User: A phenylalanine just after the target's first residue sits among the loops of an antibody Fv. The target is a DUF2442 domain-containing protein from Campylobacter.

Target: MFCKITSVKALENYTLLIGFDDGKKFIYDILSLCEKFEVFRDLKTIKGLFKQVKIEPKGYALSWNSSIDISADEIYFGDTTKFVGG

Starting Fv: VH: QVQLVQSGAEVKKPGSSVKVSCKASGGTFKPYVISWVRQAPGQGLEWMGGIVLGYGTTNYAQKFQGRVTITADESTSTAYMELSSLRSEDTAVYYCAREERYISGLRARSRVYFAIWGQGTTVTVSS VL: QSALTQPASVSASPGQSITISCTGTSSDVELINGVSWYQQHPGKAPKLLIFDVSKRASGVSHRFSGSKSGNTASLTISGLQAEDEADYYCASQDEDGNWVFGTGTKVTVL

Predicted starting complex, target first:
């Protein structure tokens, strides 16, 4: 696997700036996930939760709590990812 | 129906280089990973490296670091593997294969496998 | 460092069942958790049979099944047929994105 997450920053409007170990950086739109998947709706409705994003050990995923996560592969290879640079 | 079609057989002298192509057809879009795997006569499968089409990221097996260069032409969906400083031990069939990814659980790394293989390219290194 | 060890050969008569083991080193438990299995006939490219330990690839006979226990994955071929005579490889990707192939098993149908 080429893609481990090394950095994450919560931006305005439910957007993440995500860096990978190959130097690639992505702007990732959580709003589109909230429309597709019910579990992500809490990121909009629970005050402060979105900004609590963490990188899981070894960089395989981002998580917000025990119920809400997204894999590094979904970010790196997924359709909702916007490539920024690297 | 995705297919991988490789370039034809090559006969090379020691010290030269070989460049094998692997063209993807059948409508799968970027990003995806093409790996290169070789098999010497009577031997097992040996991974050489891979490239992410769409992003250009490469990863090389330590054994081949410095001798292998993997590249891609995004416009033709073609990956290339170039092996330099050839030796007789490099005589093998060279395969390209595409990785498929399966997410098996929360916070788990993806399970990856080679869903589709090229037909193989025989490279013979002899004096 | 990482390795997947298989028996060199396994043989049985038509109609019997065989099991091929794929044993990882004790230092990388994740290597076994994502094992895939490949069949290779002479002169042909490998063909995916099983991924994620136990999931059959599309179009693969239900005679092929996969499992794991501890640090060992297994491929079982039931109802052995002449066309099952081939080489079989397990494989997995390590944490650094490197692929490890098993040592390979030649299956002979008696």
């Amino acid at each position: 696997m080429f893609c481990k997450i090394t950095s994450v920053k919560a931006l305005e409007n439910y957007t993440l700036l995500i860096g990978f170990d190959d130097g690639k950086k992505f702007i990732y739109d959580i709003l589109s996930l909230c429309e597709k998947f019910e579990v992500f709706r809490d990121l909009k409705t629970i005050k402060g939760l979105f900004k609590q994003v963490k990188i899981e050990p070894k960089g395989y995923a981002l998580s917000w709590n025990s119920s809400i996560d997204i894999s590094a592969d979904e970010i790196y290879f997924g359709d909702t990812t916007k490539f920024v640079g690297g | 129906q995705v297919q991988l079609v490789q370039s034809g057989a090559e006969v090379k002298k020691p010290g030269s280089s070989v460049k094998v192509s692997c063209k993807a057809s059948g409508g799968t879009f970027k990003p995806y990973v093409i790996s290169w795997v070789r098999q010497a006569p009577g031997q097992g499968l040996e991974w050489m490296g891979g490239i992410v089409l769409g992003y250009g990221t490469t990863n090389y097996a330590q054994k081949f670091q410095g001798r292998v260069t993997i590249t891609a032409d995004e416009s033709t969906s073609t990956a290339y593997m170039e092996l330099s400083s050839l030796r007789s031990e490099d005589t093998a069939v060279y395969y390209c294969a595409r990785e498929e990814r399966y997410i098996s659980g929360l916070r788990a790394r993806s399970r990856v496998y080679f869903a589709i293989w090229g037909q193989g390219t025989t490279v013979t290194v002899s004096s | 460092q990482s390795a997947l060890t298989q028996p060199a050969s396994v043989s049985a008569s038509p109609g019997q069942s065989i099991t091929i083991s794929c044993t990882g080193t004790s230092s990388d438990v994740e290597l076994i958790n994502g094992v895939s299995w490949y069949q290779q006939h002479p002169g042909k490219a490998p063909k995916l049979l099983i991924f994620d330990v136990s999931k059959r690839a599309s179009g693969v006979s239900h005679r092929f099944s996969g499992s794991k226990s501890g640090n060992t994955a297994s491929l079982t071929i039931s109802g052995l047929q002449a066309e099952d005579e081939a080489d079989y490889y397990c494989a997995s990707q390590d944490e650094d994105g490197n692929w490890v192939f098993g040592t390979g098993t030649k299956v002979t149908v008696l």

How does the Fv meet it?

Advisor: Heavy CDR-H1 and CDR-H2 cover target F2, Y76 and F77, CDR-H3 faces acidic residues, and light CDR-L3 lies by the N terminus. All structures and binding changes here are a model's predictions, not observations. Numbering is sequential along each chain, and residues not marked heavy or light are the target's.

User: What does heavy G50->R do? The glycine just grazes F2.

Advisor: The modelled interaction gets weaker. The arginine finds no steady partner, and heavy V52 loses Y76. A bulky charge probably fits poorly beside this aromatic patch.

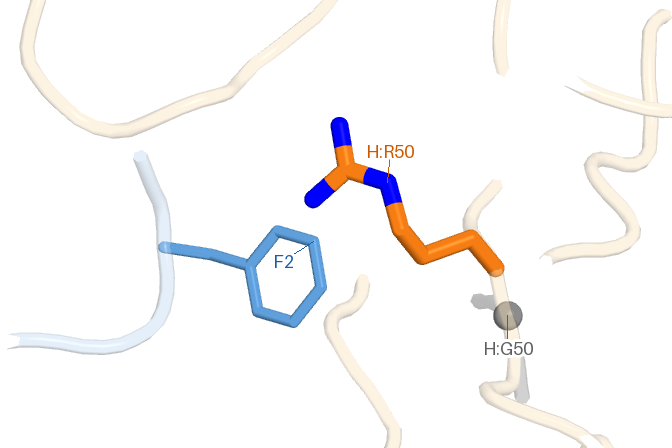
Heavy G50->R near F2, with the old side chain gray, the new one orange and target residues blue. Each close-up shows one of several predicted models, with close polar atoms joined by dashes; some don't hold up in repeat predictions, and the text doesn't count them.

User: Heavy R101 lies against F77 and forms a salt bridge with D73. What about heavy R101->E?

Advisor: It is predicted to be very harmful, and the mutant has no reliable pose. Glutamate would likely repel D73.

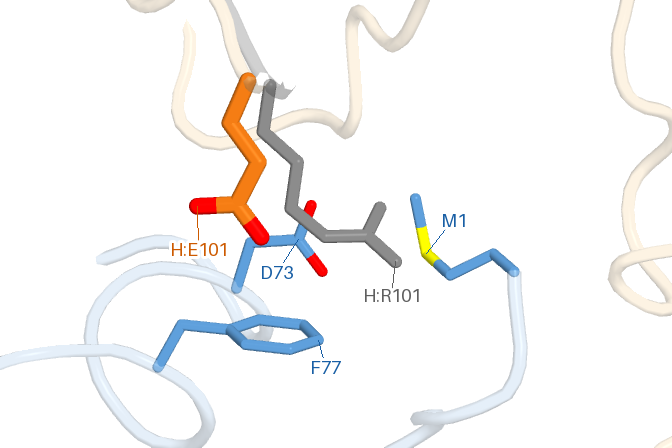
Heavy R101->E overlaid on the earlier pose, with D73 and F77.

User: And heavy V52->N + heavy S110->T? The valine touches F2 and Y76, and the serine hydrogen-bonds to D73.

Advisor: The pair is computed to be strongly unfavorable, with the placement uncertain. A polar amide may suit the rings poorly, but either change could be responsible.

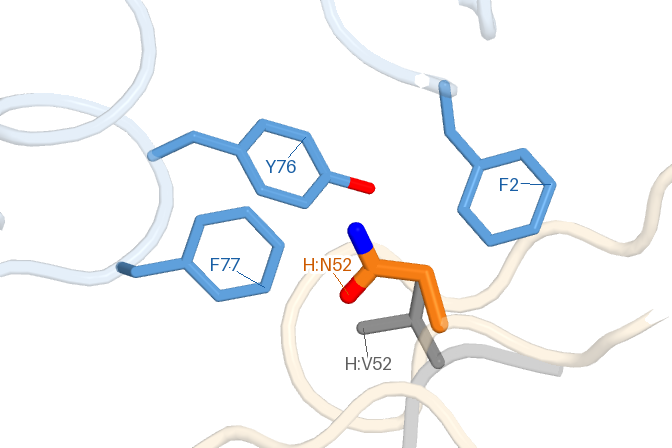
Heavy V52->N overlaid on the earlier pose, with F2, Y76 and F77.

User: Light G97 only brushes M1. How does light G97->R fare?

Advisor: It is predicted to be harmless, but no better. The arginine touches M1, hydrogen-bonds to the C3 backbone and pairs with D73, while light Q93 stops resting on M1. The added contacts bring no evident gain, so the starting design remains the incumbent.

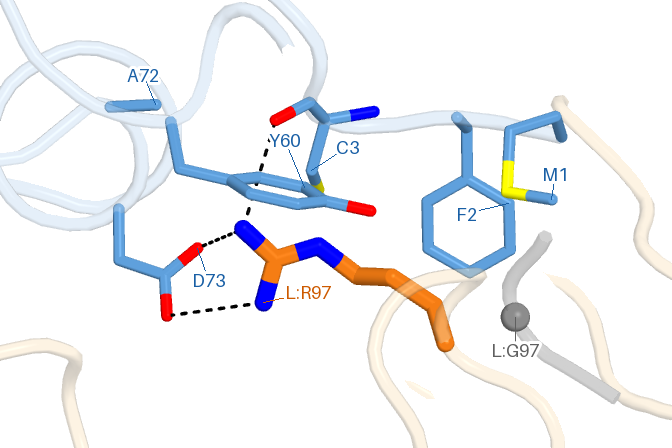
Light G97->R with M1, C3 and D73.

User: What about heavy G50->I + heavy R101->Q, at the glycine by F2 and the arginine on D73 and F77?

Advisor: The modelled interaction gets much weaker, and no dependable pose emerges. Losing the positive charge would fit the glutamate result, though the isoleucine may also crowd the site.

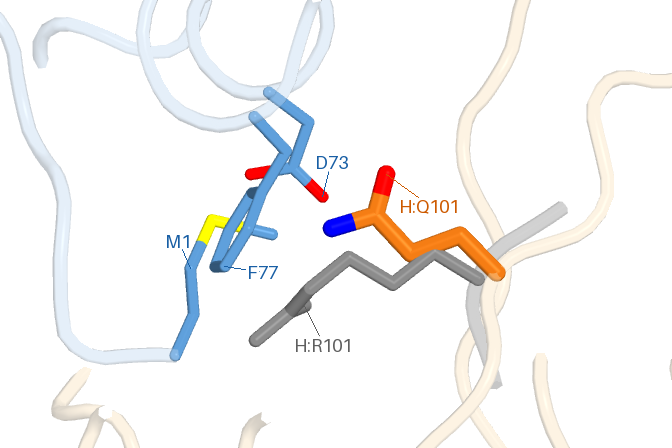
Heavy R101->Q overlaid on the earlier pose, with D73 and F77.

User: Heavy R107 pairs with E56 and touches D69 and the N65 backbone; light Q93 hydrogen-bonds to the M1 backbone. What of heavy R107->V + light Q93->E?

Advisor: Together they are predicted to be very harmful, leaving the pose unresolved. Both make the Fv more negative near an acidic surface, a possible cause, but neither is isolated.

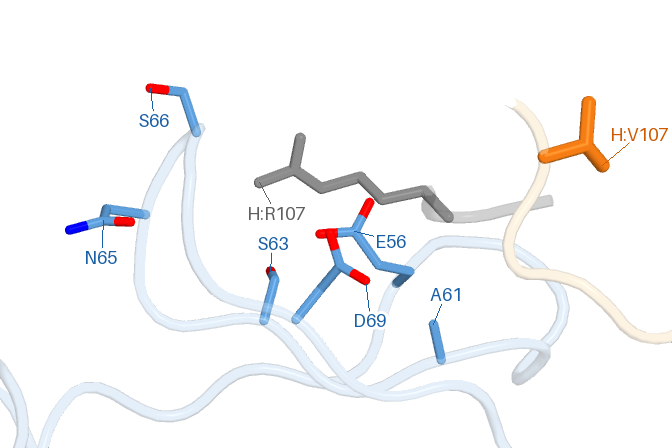
Heavy R107->V overlaid on the earlier pose, with E56, N65 and D69.

User: And heavy Y32->D + heavy R107->S? The tyrosine has no steady contact, and the arginine is the one reaching E56.

Advisor: This mutant is computed to be unfavorable. The aspartate has no partner, and the serine only skims D69 and S71. The lost salt bridge may matter, as may the tyrosine's support of its own loop.

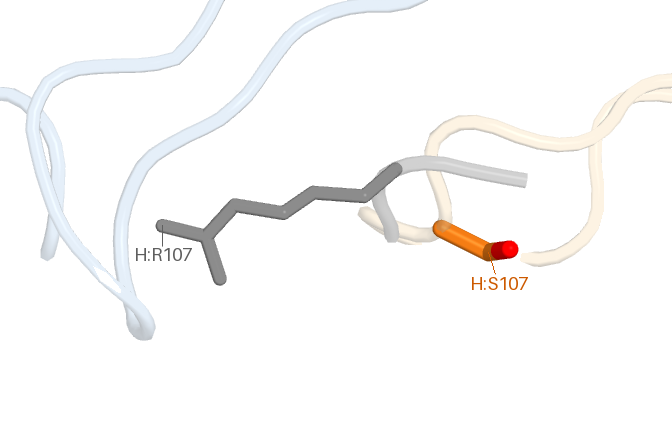
Heavy R107->S, with the old binder overlaid on the new pose and no target residue close enough to draw.

User: Heavy L106 rests against D69. What does heavy L106->R do?

Advisor: The modelled interaction gets stronger, making this the incumbent. The pose shifts: the arginine merely grazes F37, heavy V52 gains F77, heavy T57 gains F2, and heavy R101 loses its salt bridge to D73. The benefit may come from this repositioning, since the arginine's own contact explains little.

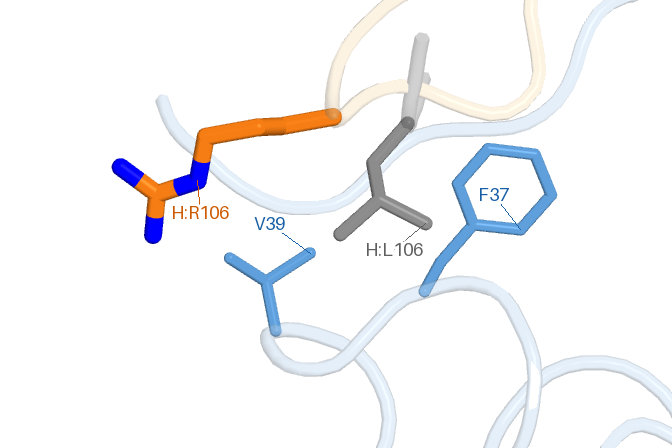
Heavy L106->R near F37 and V39, with the old binder overlaid on the new pose.

User: What about heavy F29->R + light V29->D? Neither old residue steadily touches the target.

Advisor: The pair is predicted to be helpful, and both join the incumbent. The arginine takes over a salt bridge to D79 from heavy K30, while the aspartate makes no lasting contact. Charge complementarity may help, but the credit cannot be divided.

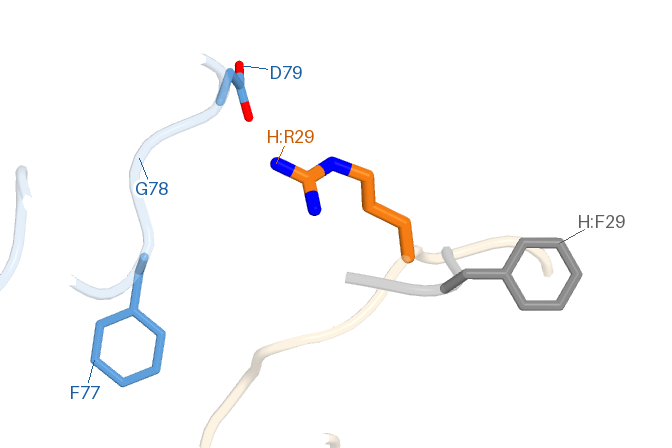
Heavy F29->R with F77, G78 and D79.

User: Heavy Y102 also lacks a steady contact. And heavy Y102->E?

Advisor: It is computed to be neutral and is not kept. The glutamate stays off the target too, which probably explains the tolerance. Heavy R101 switches partners from E74 to D73.

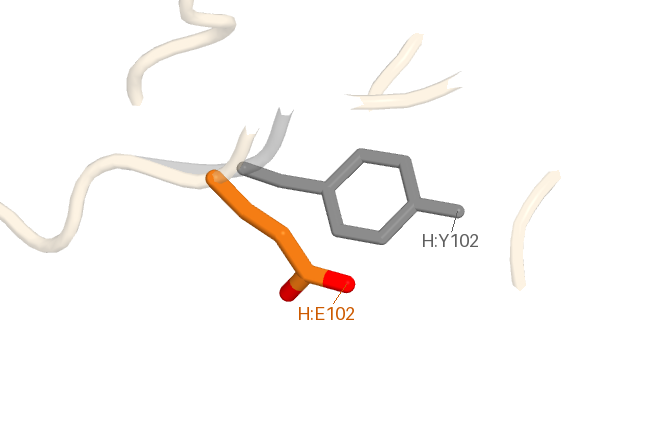
Heavy Y102->E, with no target residue close enough to draw.

User: Heavy R107 now pairs with D69. What happens with heavy R107->P?

Advisor: The modelled interaction is about unchanged, so the arginine stays. Proline hardly reaches D69, but the heavy A108 backbone gains a hydrogen bond to it, perhaps compensating. In this pose, the salt bridge appears dispensable.

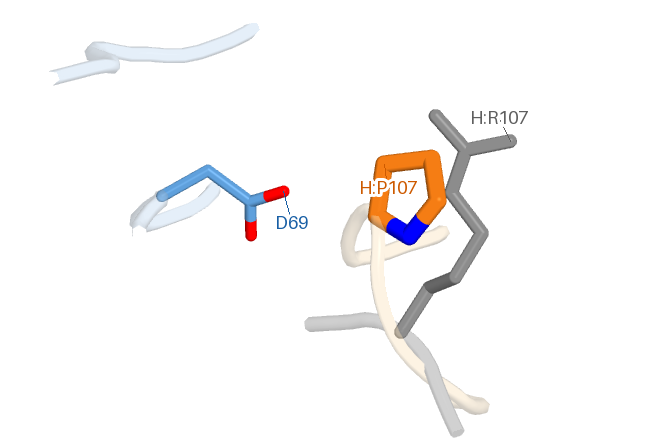
Heavy R107->P near D69, with the old binder overlaid on the new pose.

User: And heavy V33->I, where valine sits against F2 and F77?

Advisor: It is predicted to be harmless, without displacing the incumbent. Isoleucine touches the same rings, suggesting that either branched hydrophobic side chain serves.

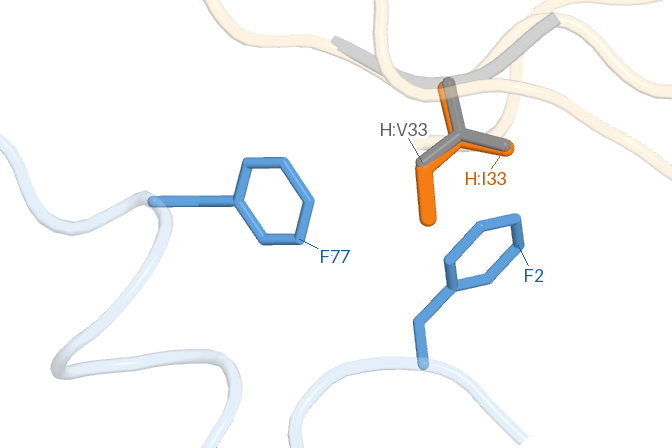
Heavy V33->I with F2 and F77.

User: Heavy Y55 nestles among K24, F26, Y76 and F83. How does heavy Y55->R fare?

Advisor: It is computed to be strongly unfavorable. Arginine keeps the other contacts but loses F83. It probably fills this aromatic pocket less well, and it brings a positive charge near K24.

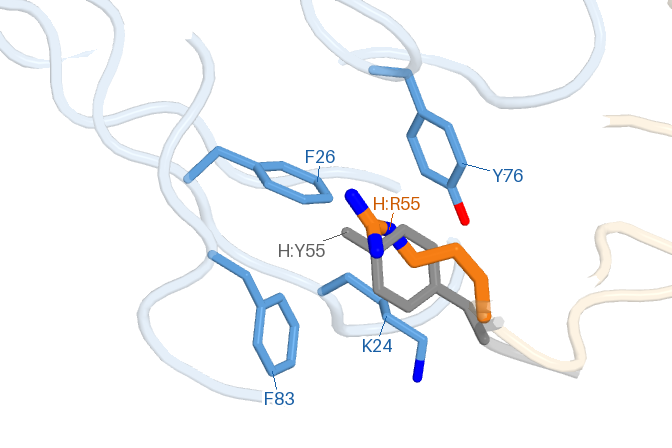
Heavy Y55->R with K24, F26, Y76 and F83.

User: What about heavy R106->D + heavy A108->S? The arginine grazes F37; the alanine tucks against F37, F40 and I70, its backbone hydrogen-bonded to that of S71.

Advisor: The modelled interaction gets weaker, and the pose moves. The aspartate has no steady partner, the serine just brushes S71, and heavy I103 loses F37. Lost hydrophobic packing and reversed charge are both plausible causes.

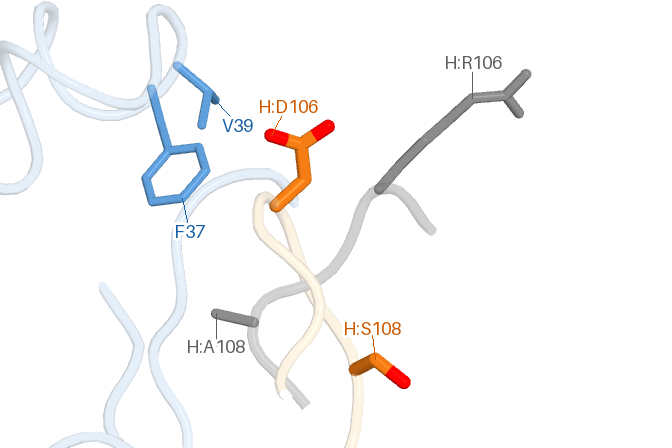
Heavy R106->D + heavy A108->S near F37 and V39, with the old binder overlaid on the new pose.

User: Heavy T57 touches F2 and C3 and hydrogen-bonds to D22 and Y76; heavy I103 lies on F37 and E74. What of heavy T57->I + heavy I103->K?

Advisor: The combination is predicted to be very harmful, with no trustworthy pose. It removes a bonding hydroxyl and puts a charge by F37, and either could account for that.

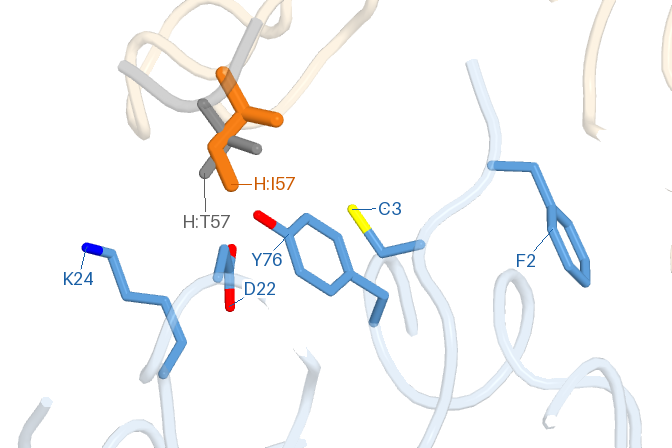
Heavy T57->I with F2, D22 and Y76.

User: And heavy R106->I + heavy R109->S? The first arginine skims F37, and the second forms salt bridges with E56 and D69.

Advisor: This is computed to be unfavorable. Isoleucine settles against F37 and V39, but serine holds no contact. The new packing may not repay the lost salt bridges, though the changes are not separated.

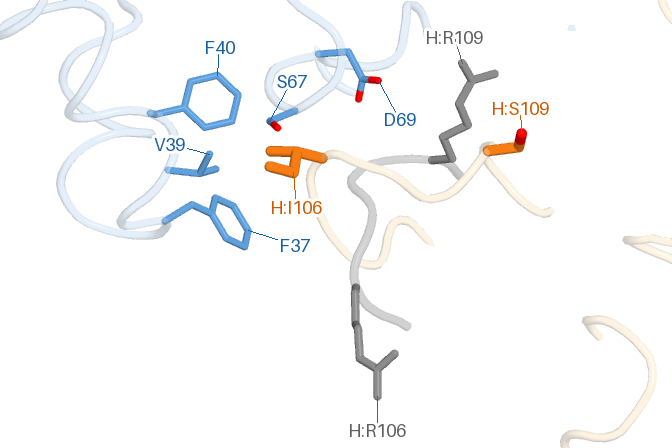
Heavy R106->I + heavy R109->S near F37, V39 and D69, with the old binder overlaid on the new pose.

User: Heavy N59 leans on F2. What does heavy N59->K do?

Advisor: It is predicted to be helpful and becomes the incumbent. Lysine keeps F2 and adds a hydrogen bond to Y60, probably through its longer reach. Light D96 gains a salt bridge with K58, while heavy R29 loses its own with D79.

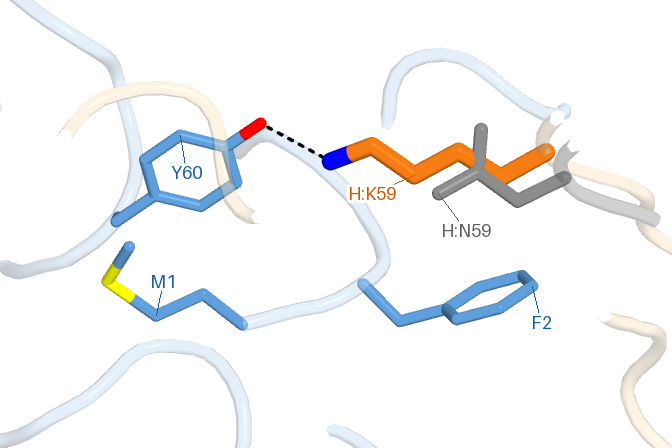
Heavy N59->K with M1, F2 and Y60.

User: What about heavy Y55->R on this incumbent, where tyrosine still touches K24, F26, Y76 and F83?

Advisor: The modelled interaction gets weaker. This time arginine keeps F83 but loses F26, again suggesting that it cannot cover the pocket as the ring does.

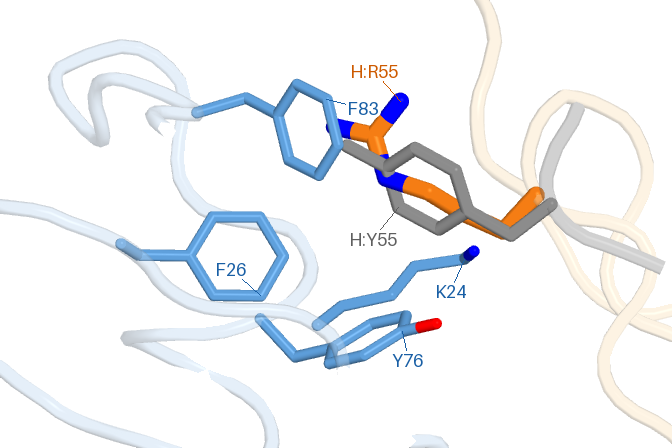
Heavy Y55->R with K24, F26, Y76 and F83.

User: Which design comes out best?

Advisor: The one carrying heavy F29->R + heavy N59->K + heavy L106->R + light V29->D. Its modelled interaction is much stronger than the starting design's, and its interface is confidently predicted.

Final Fv: VH: QVQLVQSGAEVKKPGSSVKVSCKASGGTRKPYVISWVRQAPGQGLEWMGGIVLGYGTTKYAQKFQGRVTITADESTSTAYMELSSLRSEDTAVYYCAREERYISGRRARSRVYFAIWGQGTTVTVSS VL: QSALTQPASVSASPGQSITISCTGTSSDDELINGVSWYQQHPGKAPKLLIFDVSKRASGVSHRFSGSKSGNTASLTISGLQAEDEADYYCASQDEDGNWVFGTGTKVTVL

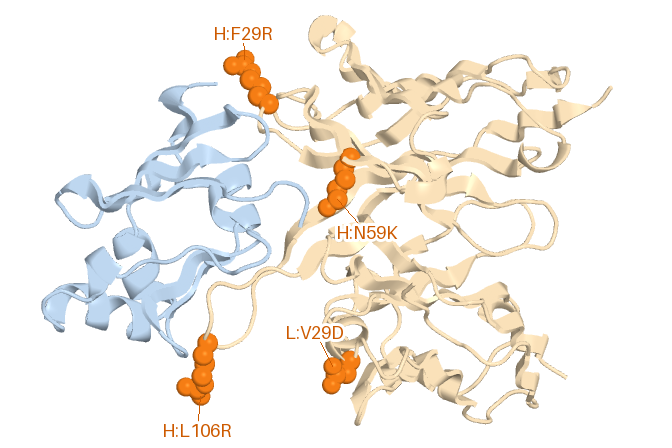
The final complex, with the target pale blue, the binder pale orange and the changed side chains as orange spheres.

User: What does this target want from a binder?

Advisor: The predictions favor hydrophobic cover for its aromatic patch: tyrosine at heavy 55, valine or isoleucine at heavy 33, and valine at heavy 52. They also favor positive charge at heavy 101, by D73 and E74, lysine at heavy 59, reaching Y60, and arginine at heavy 106, despite its slight contact.

The best model also uses heavy R109 against E56 and D69, the heavy T57 hydroxyl against D22 and Y76, and nonpolar heavy I103 and A108 against F37. These change only in pairs, so their individual importance is less certain. The predictions argue against arginine at heavy 50 or 55 and glutamate at heavy 101, and against assuming that extra contacts alone improve a design.